# Side-chain swaps in a nanobody against a Fido domain protein

The target was a Fido domain-containing protein from Lactobacillales: MNFLTENNLITINAYLIQRYSPGEDVGVKVPEALDMTVNSVHTSLFGEEMYPTLFDKSAVLFINLIKKHCFYNANKRTAYHALATFLQMNNYEILLETDDAVEFCVMVATWDDEFDILKKKVRNTIKDNSKALDV

The binder began as this nanobody: QVQLVESGGGLVQPGRSLRLSCAASGYNEFSYKMAWYRQAPGKQRELVASITTFGIAFYADSVKGRFTISRDNGKNTVYLQMNSLKPEDTAVYYCNVKGRNYWGQGTQVTVSS

Modelled complex:
């Protein structure tokens, strides 16, 4: 399994701001949150991975990029494109239309109930809307 | 309606370099994983390199350290820089949108003394 680095996320954020909102400040607002976000996909408890599958890891990455506000700007757009890139690195493609992708980001950003319910909902949404690229 | 056009192939001596280009049209936004494949006479088409939307690259073992895939999303173009070419690199090179049946006509690369 291939993983995103902090530098990959910084590059994605900078590109998206330059392309879609070039007047906004580029940069990492909370470096510790970015470091924790990248490493959280590897979290283990009692010797077992908390996020064992690609889709489990994808869900925690996406949620944390939206909620932890690692960047000054474009946090939701960065989170979605980071998710898409993480899936591409692992030979999957997410197949959400633009409006559905925006609604998905907003649903995560505004979620105020149990985290475990959100995590399962996000994981299932990613799994059900992704396809394998192996040919 | 997606069209892919490869260019930059040619006849070169071993140890020389070529740069291939793949121009894509029919897209408004270049959001796909892209790949270069090659097919030598009498062989199956093989993956050479692939690149994510934001530039994370993967290579076949036979070309690691010699070939570099890159992309310019503003121009909808993917590149393959091929250095230290060997006779074994002789093939028709194709670009492709991963997971789609969009193929160009290919560009011939011949590496011969």
């Amino acid at each position: 399994m291939n993983f995103l680095t902090e530098n990959n996320l910084i590059t994605i954020n900078a590109y998206l701001i330059q392309r879609y909102s070039p007047g906004e400040d580029v940069g990492v607002k909370v470096p510790e949150a970015l470091d924790m976000t990248v490493n959280s996909v590897h979290t283990s408890l009692f010797g077992e991975e908390m996020y064992p599958t690609l889709f489990d890891k994808s869900a925690v990455l996406f949620i944390n990029l939206i909620k932890k506000h690692c960047f000054y700007n474009a946090n939701k757009r960065t989170a979605y494109h980071a998710l898409a890139t993480f899936l591409q690195m692992n030979n999957y493609e997410i197949l959400l239309e633009t409006d559905d992708a925006v609604e998905f980001c907003v649903m995560v950003a505004t979620w105020d109930d149990e985290f475990d319910i959100l995590k399962k909902k996000v994981r299932n949404t990613i799994k059900d809307n992704s396809k394998a690229l192996d040919v | 309606q997606v069209q892919l056009v490869e260019s930059g192939g040619g006849l070169v001596q071993p140890g020389r370099s070529l740069r291939l280009s793949c121009a894509a049209s029919g897209y408004n936004e270049f959001s796909y994983k892209m790949a270069w494949y090659r097919q030598a006479p009498g062989k199956q088409r093989e993956l050479v390199a692939s690149i994510t939307t934001f530039g994370i690259a993967f290579y076949a073992d036979s070309v690691k350290g010699r070939f570099t895939i890159s992309r310019d999303n503003g121009k909808n173009t993917v590149y393959l820089q091929m250095n230290s070419l060997k006779p074994e690199d002789t093939a028709v090179y194709y670009c492709n949108v991963k997971g789609r049946n969009y193929w160009g006509q290919g560009t011939q690369v011949t590496v011969s003394s």

The site combined a helical surface, including target Ile12, Tyr15, Gln88 and Met89, with strand and loop residues around Glu93 and Leu133. Numbering is sequential along each chain, not an antibody scheme, and every swap was in the binder. Structures and binding effects alike were evaluated in silico rather than measured.

## Thr52→Val/Lys98→Val

Once Thr52→Val/Lys98→Val was introduced, the predicted interaction strengthened, and both swaps were kept. In CDR2, Val52 still rested against target Gln88 and Met89 but left Thr85. In CDR3, Lys98 had only grazed the target, whereas Val98 packed against its Leu133 and Val135. That nonpolar patch plausibly suited valine better, although neither swap was tested alone.

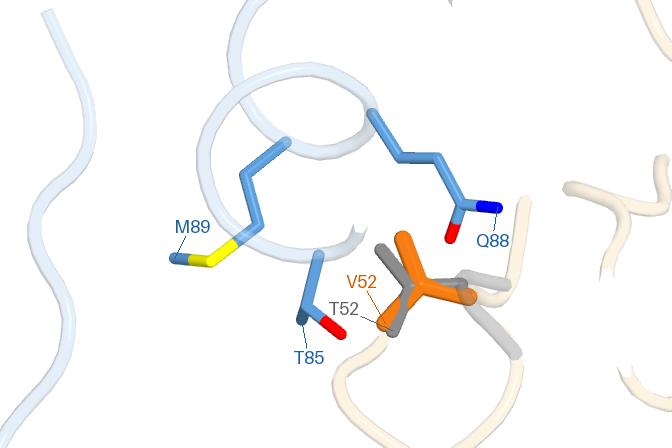
Thr52→Val beside target Thr85, Gln88 and Met89, with the old side chain gray, the new one orange and target residues blue. Throughout, dashed lines are the polar contacts of just the one model drawn; a bond that most other predictions lack is treated as absent in the text.

## Phe30→Ser/Ser31→Thr/Tyr32→His

This variant's predicted binding roughly paralleled the best design so far, and it was set aside. In CDR1, Ser30 gave up packing with target Tyr15, His32 loosened contact with target Glu93, and Thr31 preserved a backbone hydrogen bond to target Gln88. A new bond from binder Thr53 to target Thr85 may have compensated.

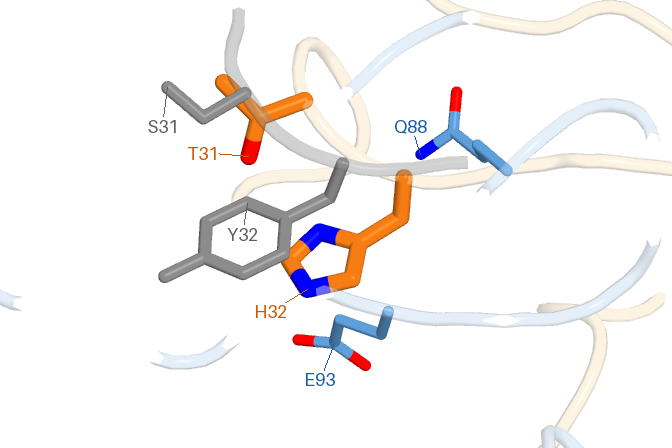
Tyr32→His and Ser31→Thr near target Gln88 and Glu93.

## Phe30→Tyr/Ile56→Tyr/Phe58→Leu

Computed binding for these swaps was far worse than for the best design so far. Tyr30 reached beyond target Tyr15 to Tyr20 and His81, and binder Tyr56 traded target Asn8 for a hydrogen bond to Asn2. Leu58, however, scarcely reached target Asn2 and Met89, where phenylalanine had packed. The lost packing may have outweighed the additions.

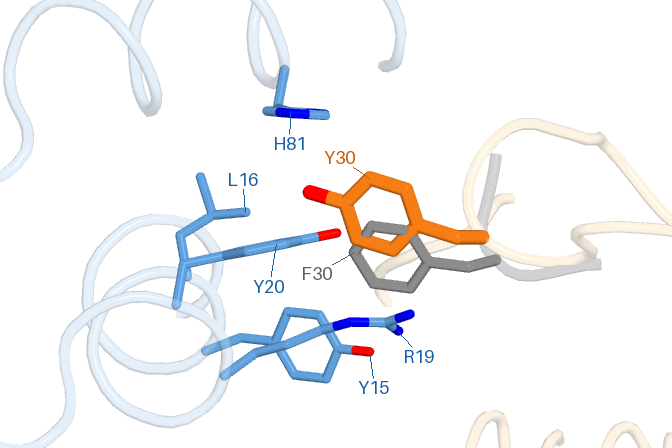
Phe30→Tyr near target Tyr15, Tyr20 and His81.

## Ser31→His/Lys33→His

Relative to the best design so far, Ser31→His/Lys33→His made a far poorer predicted binder. Both histidines preserved the hydrogen bonds to target Gln88, but His33 lost the bond to target Asn91, perhaps for lack of lysine's reach. Binder Val52 also parted from target Met89.

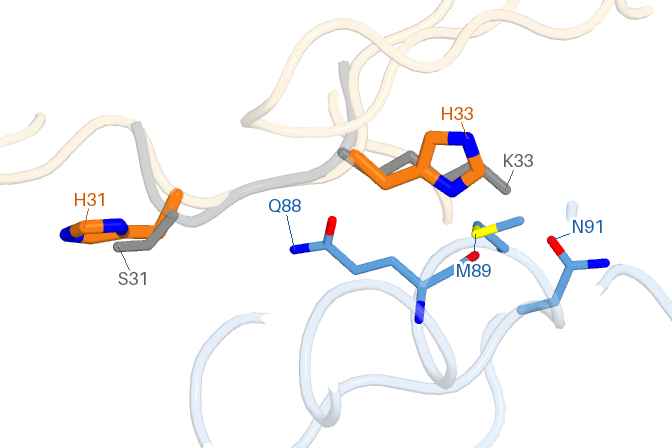
Lys33→His and Ser31→His near target Gln88, Met89 and Asn91.

## Phe30→Met/Val52→Ala/Thr53→Arg

Once these swaps were introduced, the modelled interaction weakened sharply. The binder could not be placed reliably, so its new contacts were unknown. Alanine may have been too small to replace valine against target Gln88 and Met89, or arginine too long to fit next door.

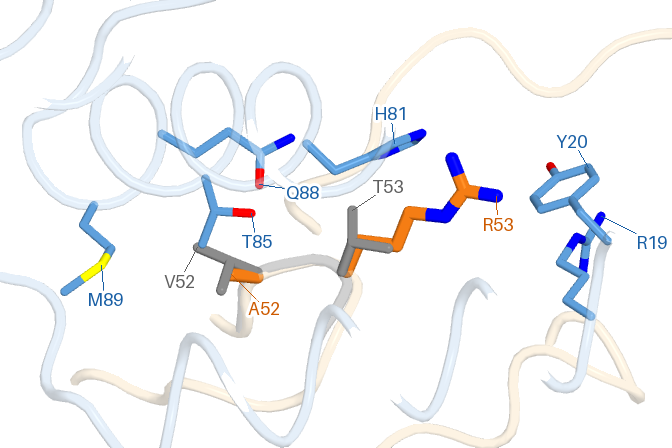
Thr53→Arg and Val52→Ala, laid onto the earlier design's pose, near target His81, Thr85, Gln88 and Met89.

## Val52→Ile/Thr53→Leu/Gly99→Ser

This variant's predicted binding fell far below the best design so far. No trustworthy arrangement emerged to explain why. All three residues grew, so crowding was possible, particularly where binder Val52 had already met target Gln88 and Met89.

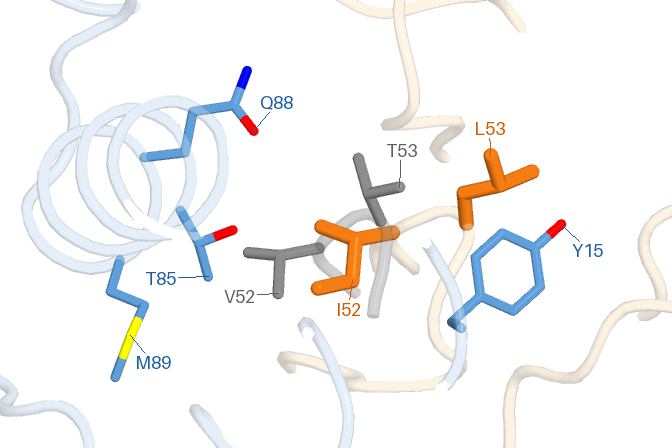
Val52→Ile and Thr53→Leu near target Thr85, Gln88 and Met89.

## Phe30→Arg/Val52→Phe/Thr53→Tyr

Expected binding here was far worse than for the best design so far, and the binder's position was again uncertain. Two adjacent aromatic rings may have overfilled the space that valine and threonine had occupied beside target Gln88.

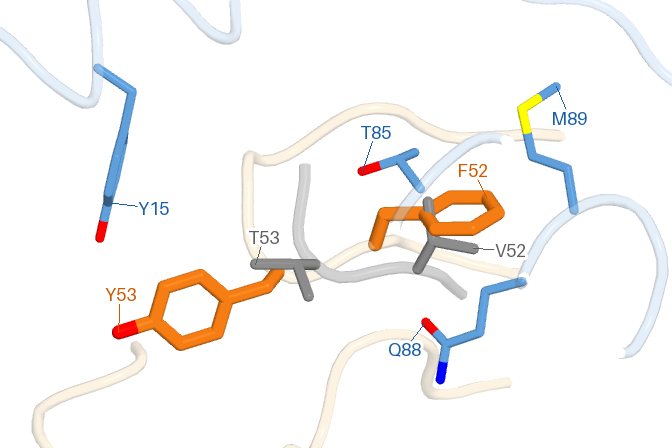
Val52→Phe and Thr53→Tyr near target Tyr15, Gln88 and Met89.

## Phe30→Ser/Thr53→Leu/Ala57→Gly

Relative to the best design so far, these swaps made a better predicted binder and were carried forward. Thr53 had only brushed target Gln88; Leu53 lay against target Ala84, Thr85 and Gln88 and bonded to the last through its backbone. Neither Ser30 nor Gly57 made steady contact. Leucine's fit against the helix was a plausible, unisolated cause, suggesting that its earlier setback depended on the accompanying swaps.

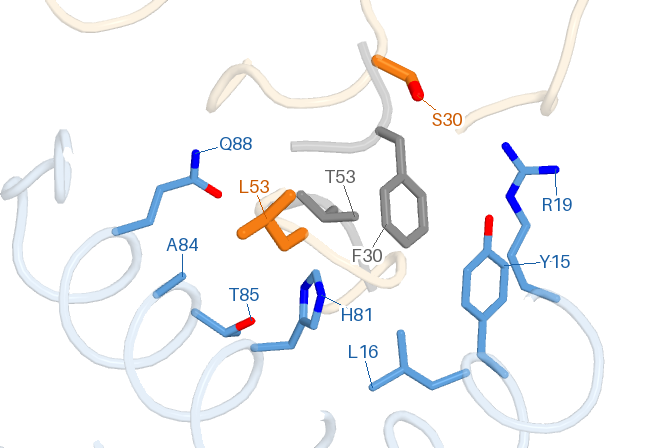
Thr53→Leu and Phe30→Ser near target Tyr15, Ala84, Thr85 and Gln88.

## Leu53→Ile/Ile56→Arg/Val98→His

With these swaps in place, the predicted interaction weakened greatly, leaving no dependable contacts to read. Isoleucine branches closer to the backbone than leucine and may have fitted the helix poorly, while arginine put a charge where binder Ile56 had rested against target Asn8.

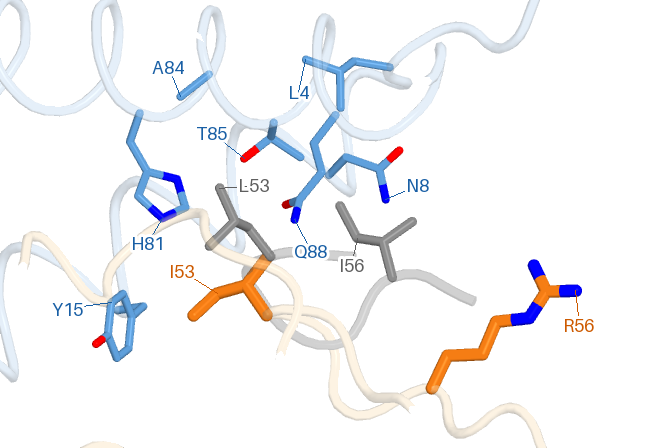
Leu53→Ile and Ile56→Arg near target Asn8, Ala84, Thr85 and Gln88.

## Lys33→Thr/Val98→Ile/Gly99→Ser

This variant's computed binding greatly underperformed the best design so far. Ile98 packed against target Leu133 and Val135, and binder Ser99 added a hydrogen bond to target Asp134. But the short Thr33 lost lysine's bonds to target Gln88 and Asn91, and binder Leu53 lost much of its hold on the helix. Gains along the target's loop apparently could not repay those losses.

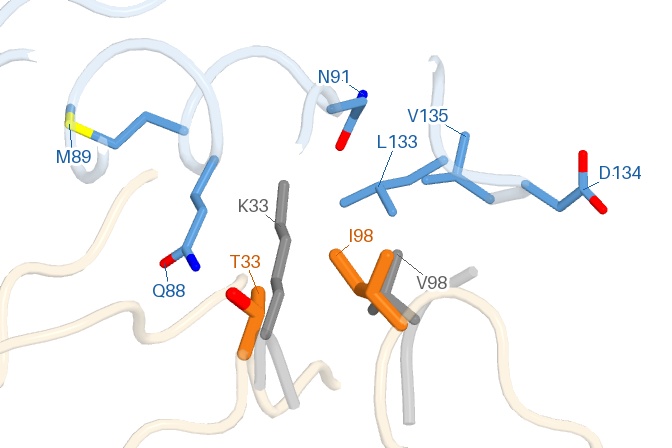
Val98→Ile and Lys33→Thr near target Gln88, Asn91, Leu133 and Val135.

## Val52→Gln/Ile56→Leu/Gly99→Leu

Predicted binding for this set was far worse than for the best design so far, with no reliable placement. Polar glutamine may have suited target Met89 poorly, or leucine may have disturbed the backbone bond between binder Gly99 and target Asp134.

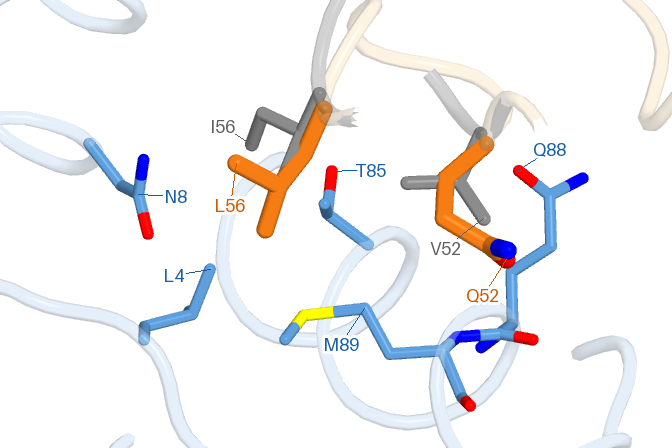
Val52→Gln and Ile56→Leu, laid onto the earlier design's pose, near target Asn8, Gln88 and Met89.

## Phe54→Thr/Ile56→Ser

Compared with the best design so far, Phe54→Thr/Ile56→Ser made a much poorer modelled binder. Phe54 had spanned target Ile12, Tyr15, Leu16 and His81; threonine reached only Asn8 and Ile12. Binder Ser56 hardly met the target, and the whole nanobody shifted, suggesting that the larger nonpolar side chains had anchored it.

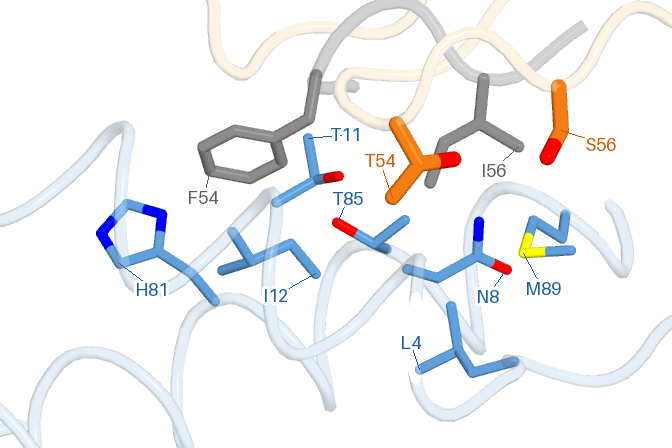
Phe54→Thr and Ile56→Ser near target Asn8, Ile12 and His81.

## Ser31→Thr/Asn101→Asp

Once Ser31→Thr/Asn101→Asp was introduced, the predicted interaction persisted essentially unaltered, and neither swap was kept. Position 31 bonded to target Gln88 through its backbone, which threonine could equally supply, and position 101 had no lasting contact before or after.

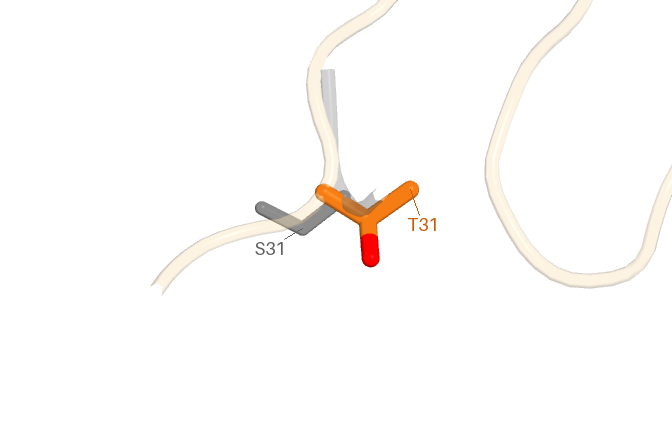
Ser31→Thr, with no target residue close enough to be drawn.

## Glu29→Ile/Tyr32→Lys/Leu53→Gln

This variant's predicted binding outperformed the best design so far, and all three swaps were kept. Tyr32 had merely skimmed target Gln88, whereas Lys32 formed a salt bridge with target Glu93. Binder Gln53 lost leucine's packing but retained the backbone bond, and position 29 still had no steady contact. The charge pair was the likeliest explanation, though it was not tested alone.

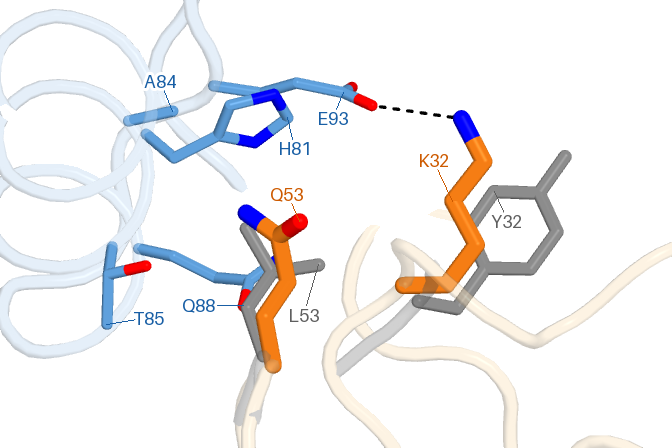
Leu53→Gln and Tyr32→Lys near target Thr85, Gln88 and Glu93.

## Phe54→Ser/Ile56→Tyr/Gly99→Ala

Modelled binding for these swaps was far worse than for the best design so far. Ser54 largely vacated the nonpolar patch, and Tyr56 lost contact with target Asn8. Binder Ala99 reached target Glu93 and Lys131, but binder Lys32 and Arg100 both lost their salt bridges to that glutamate. Lost packing and lost charge pairing probably both contributed.

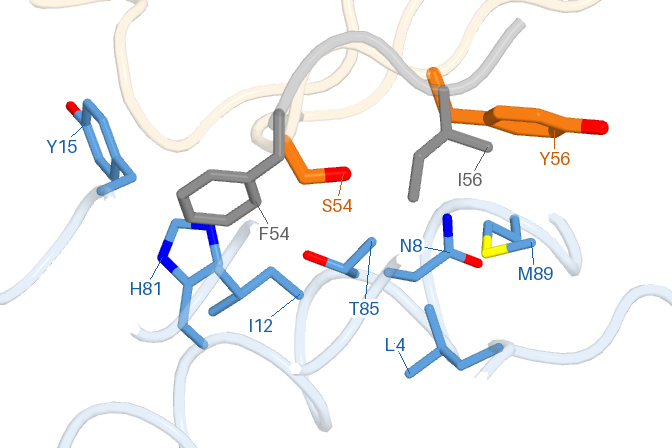
Phe54→Ser and Ile56→Tyr near target Asn8, Ile12, Tyr15 and His81.

## Lys33→Gln/Phe58→Leu

Relative to the best design so far, Lys33→Gln/Phe58→Leu made a poorer predicted binder. Gln33 kept the hydrogen bond to target Asn91 but lost both bonding and packing with Gln88. Binder Leu58 still lay against target Asn2 and Met89, so losing lysine seemed the likelier cause.

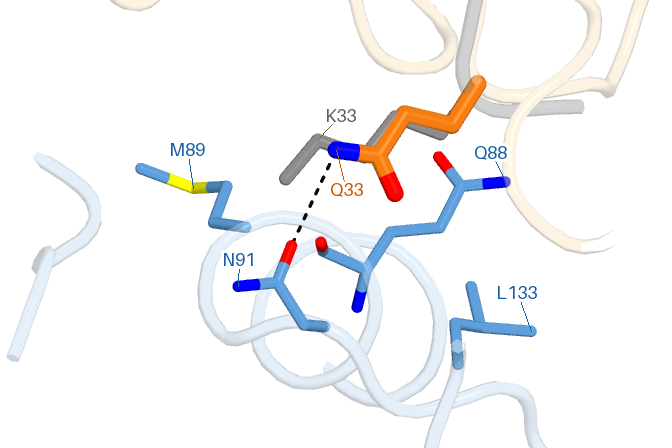
Lys33→Gln near target Gln88, Met89 and Asn91.

## What this target wants from a binder

The best design overall, predicted to bind far better than the start, carried Glu29→Ile/Phe30→Ser/Tyr32→Lys/Thr52→Val/Thr53→Gln/Ala57→Gly/Lys98→Val: QVQLVESGGGLVQPGRSLRLSCAASGYNISSKKMAWYRQAPGKQRELVASIVQFGIGFYADSVKGRFTISRDNGKNTVYLQMNSLKPEDTAVYYCNVVGRNYWGQGTQVTVSS

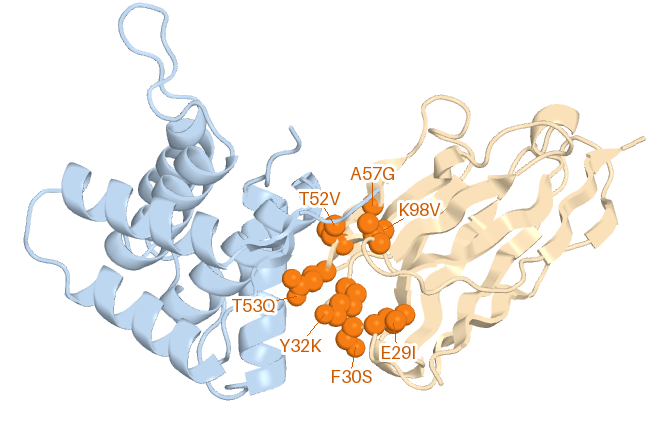
The final complex, with the target pale blue, the binder pale orange and side chains that differ from the start as orange spheres.

The predictions favored nonpolar packing from CDR2: Phe54 across the target's Ile12 and Tyr15 patch, compact Val52 and aromatic Phe58 against target Met89, and Ile56 beside target Asn8. Position 53 accepted leucine or glutamine, each bonding through its backbone to target Gln88, as serine or threonine did at 31. Elsewhere they favored Lys33 bridging target Gln88 and Asn91, positive Lys32 and Arg100 facing target Glu93, and nonpolar Val98 against target Leu133.

They disfavored small polar residues at 54 and replacements for Lys33, Val52 or Ile56, even when new contacts appeared elsewhere. Because the swaps always came in groups, each single-position preference remained an inference.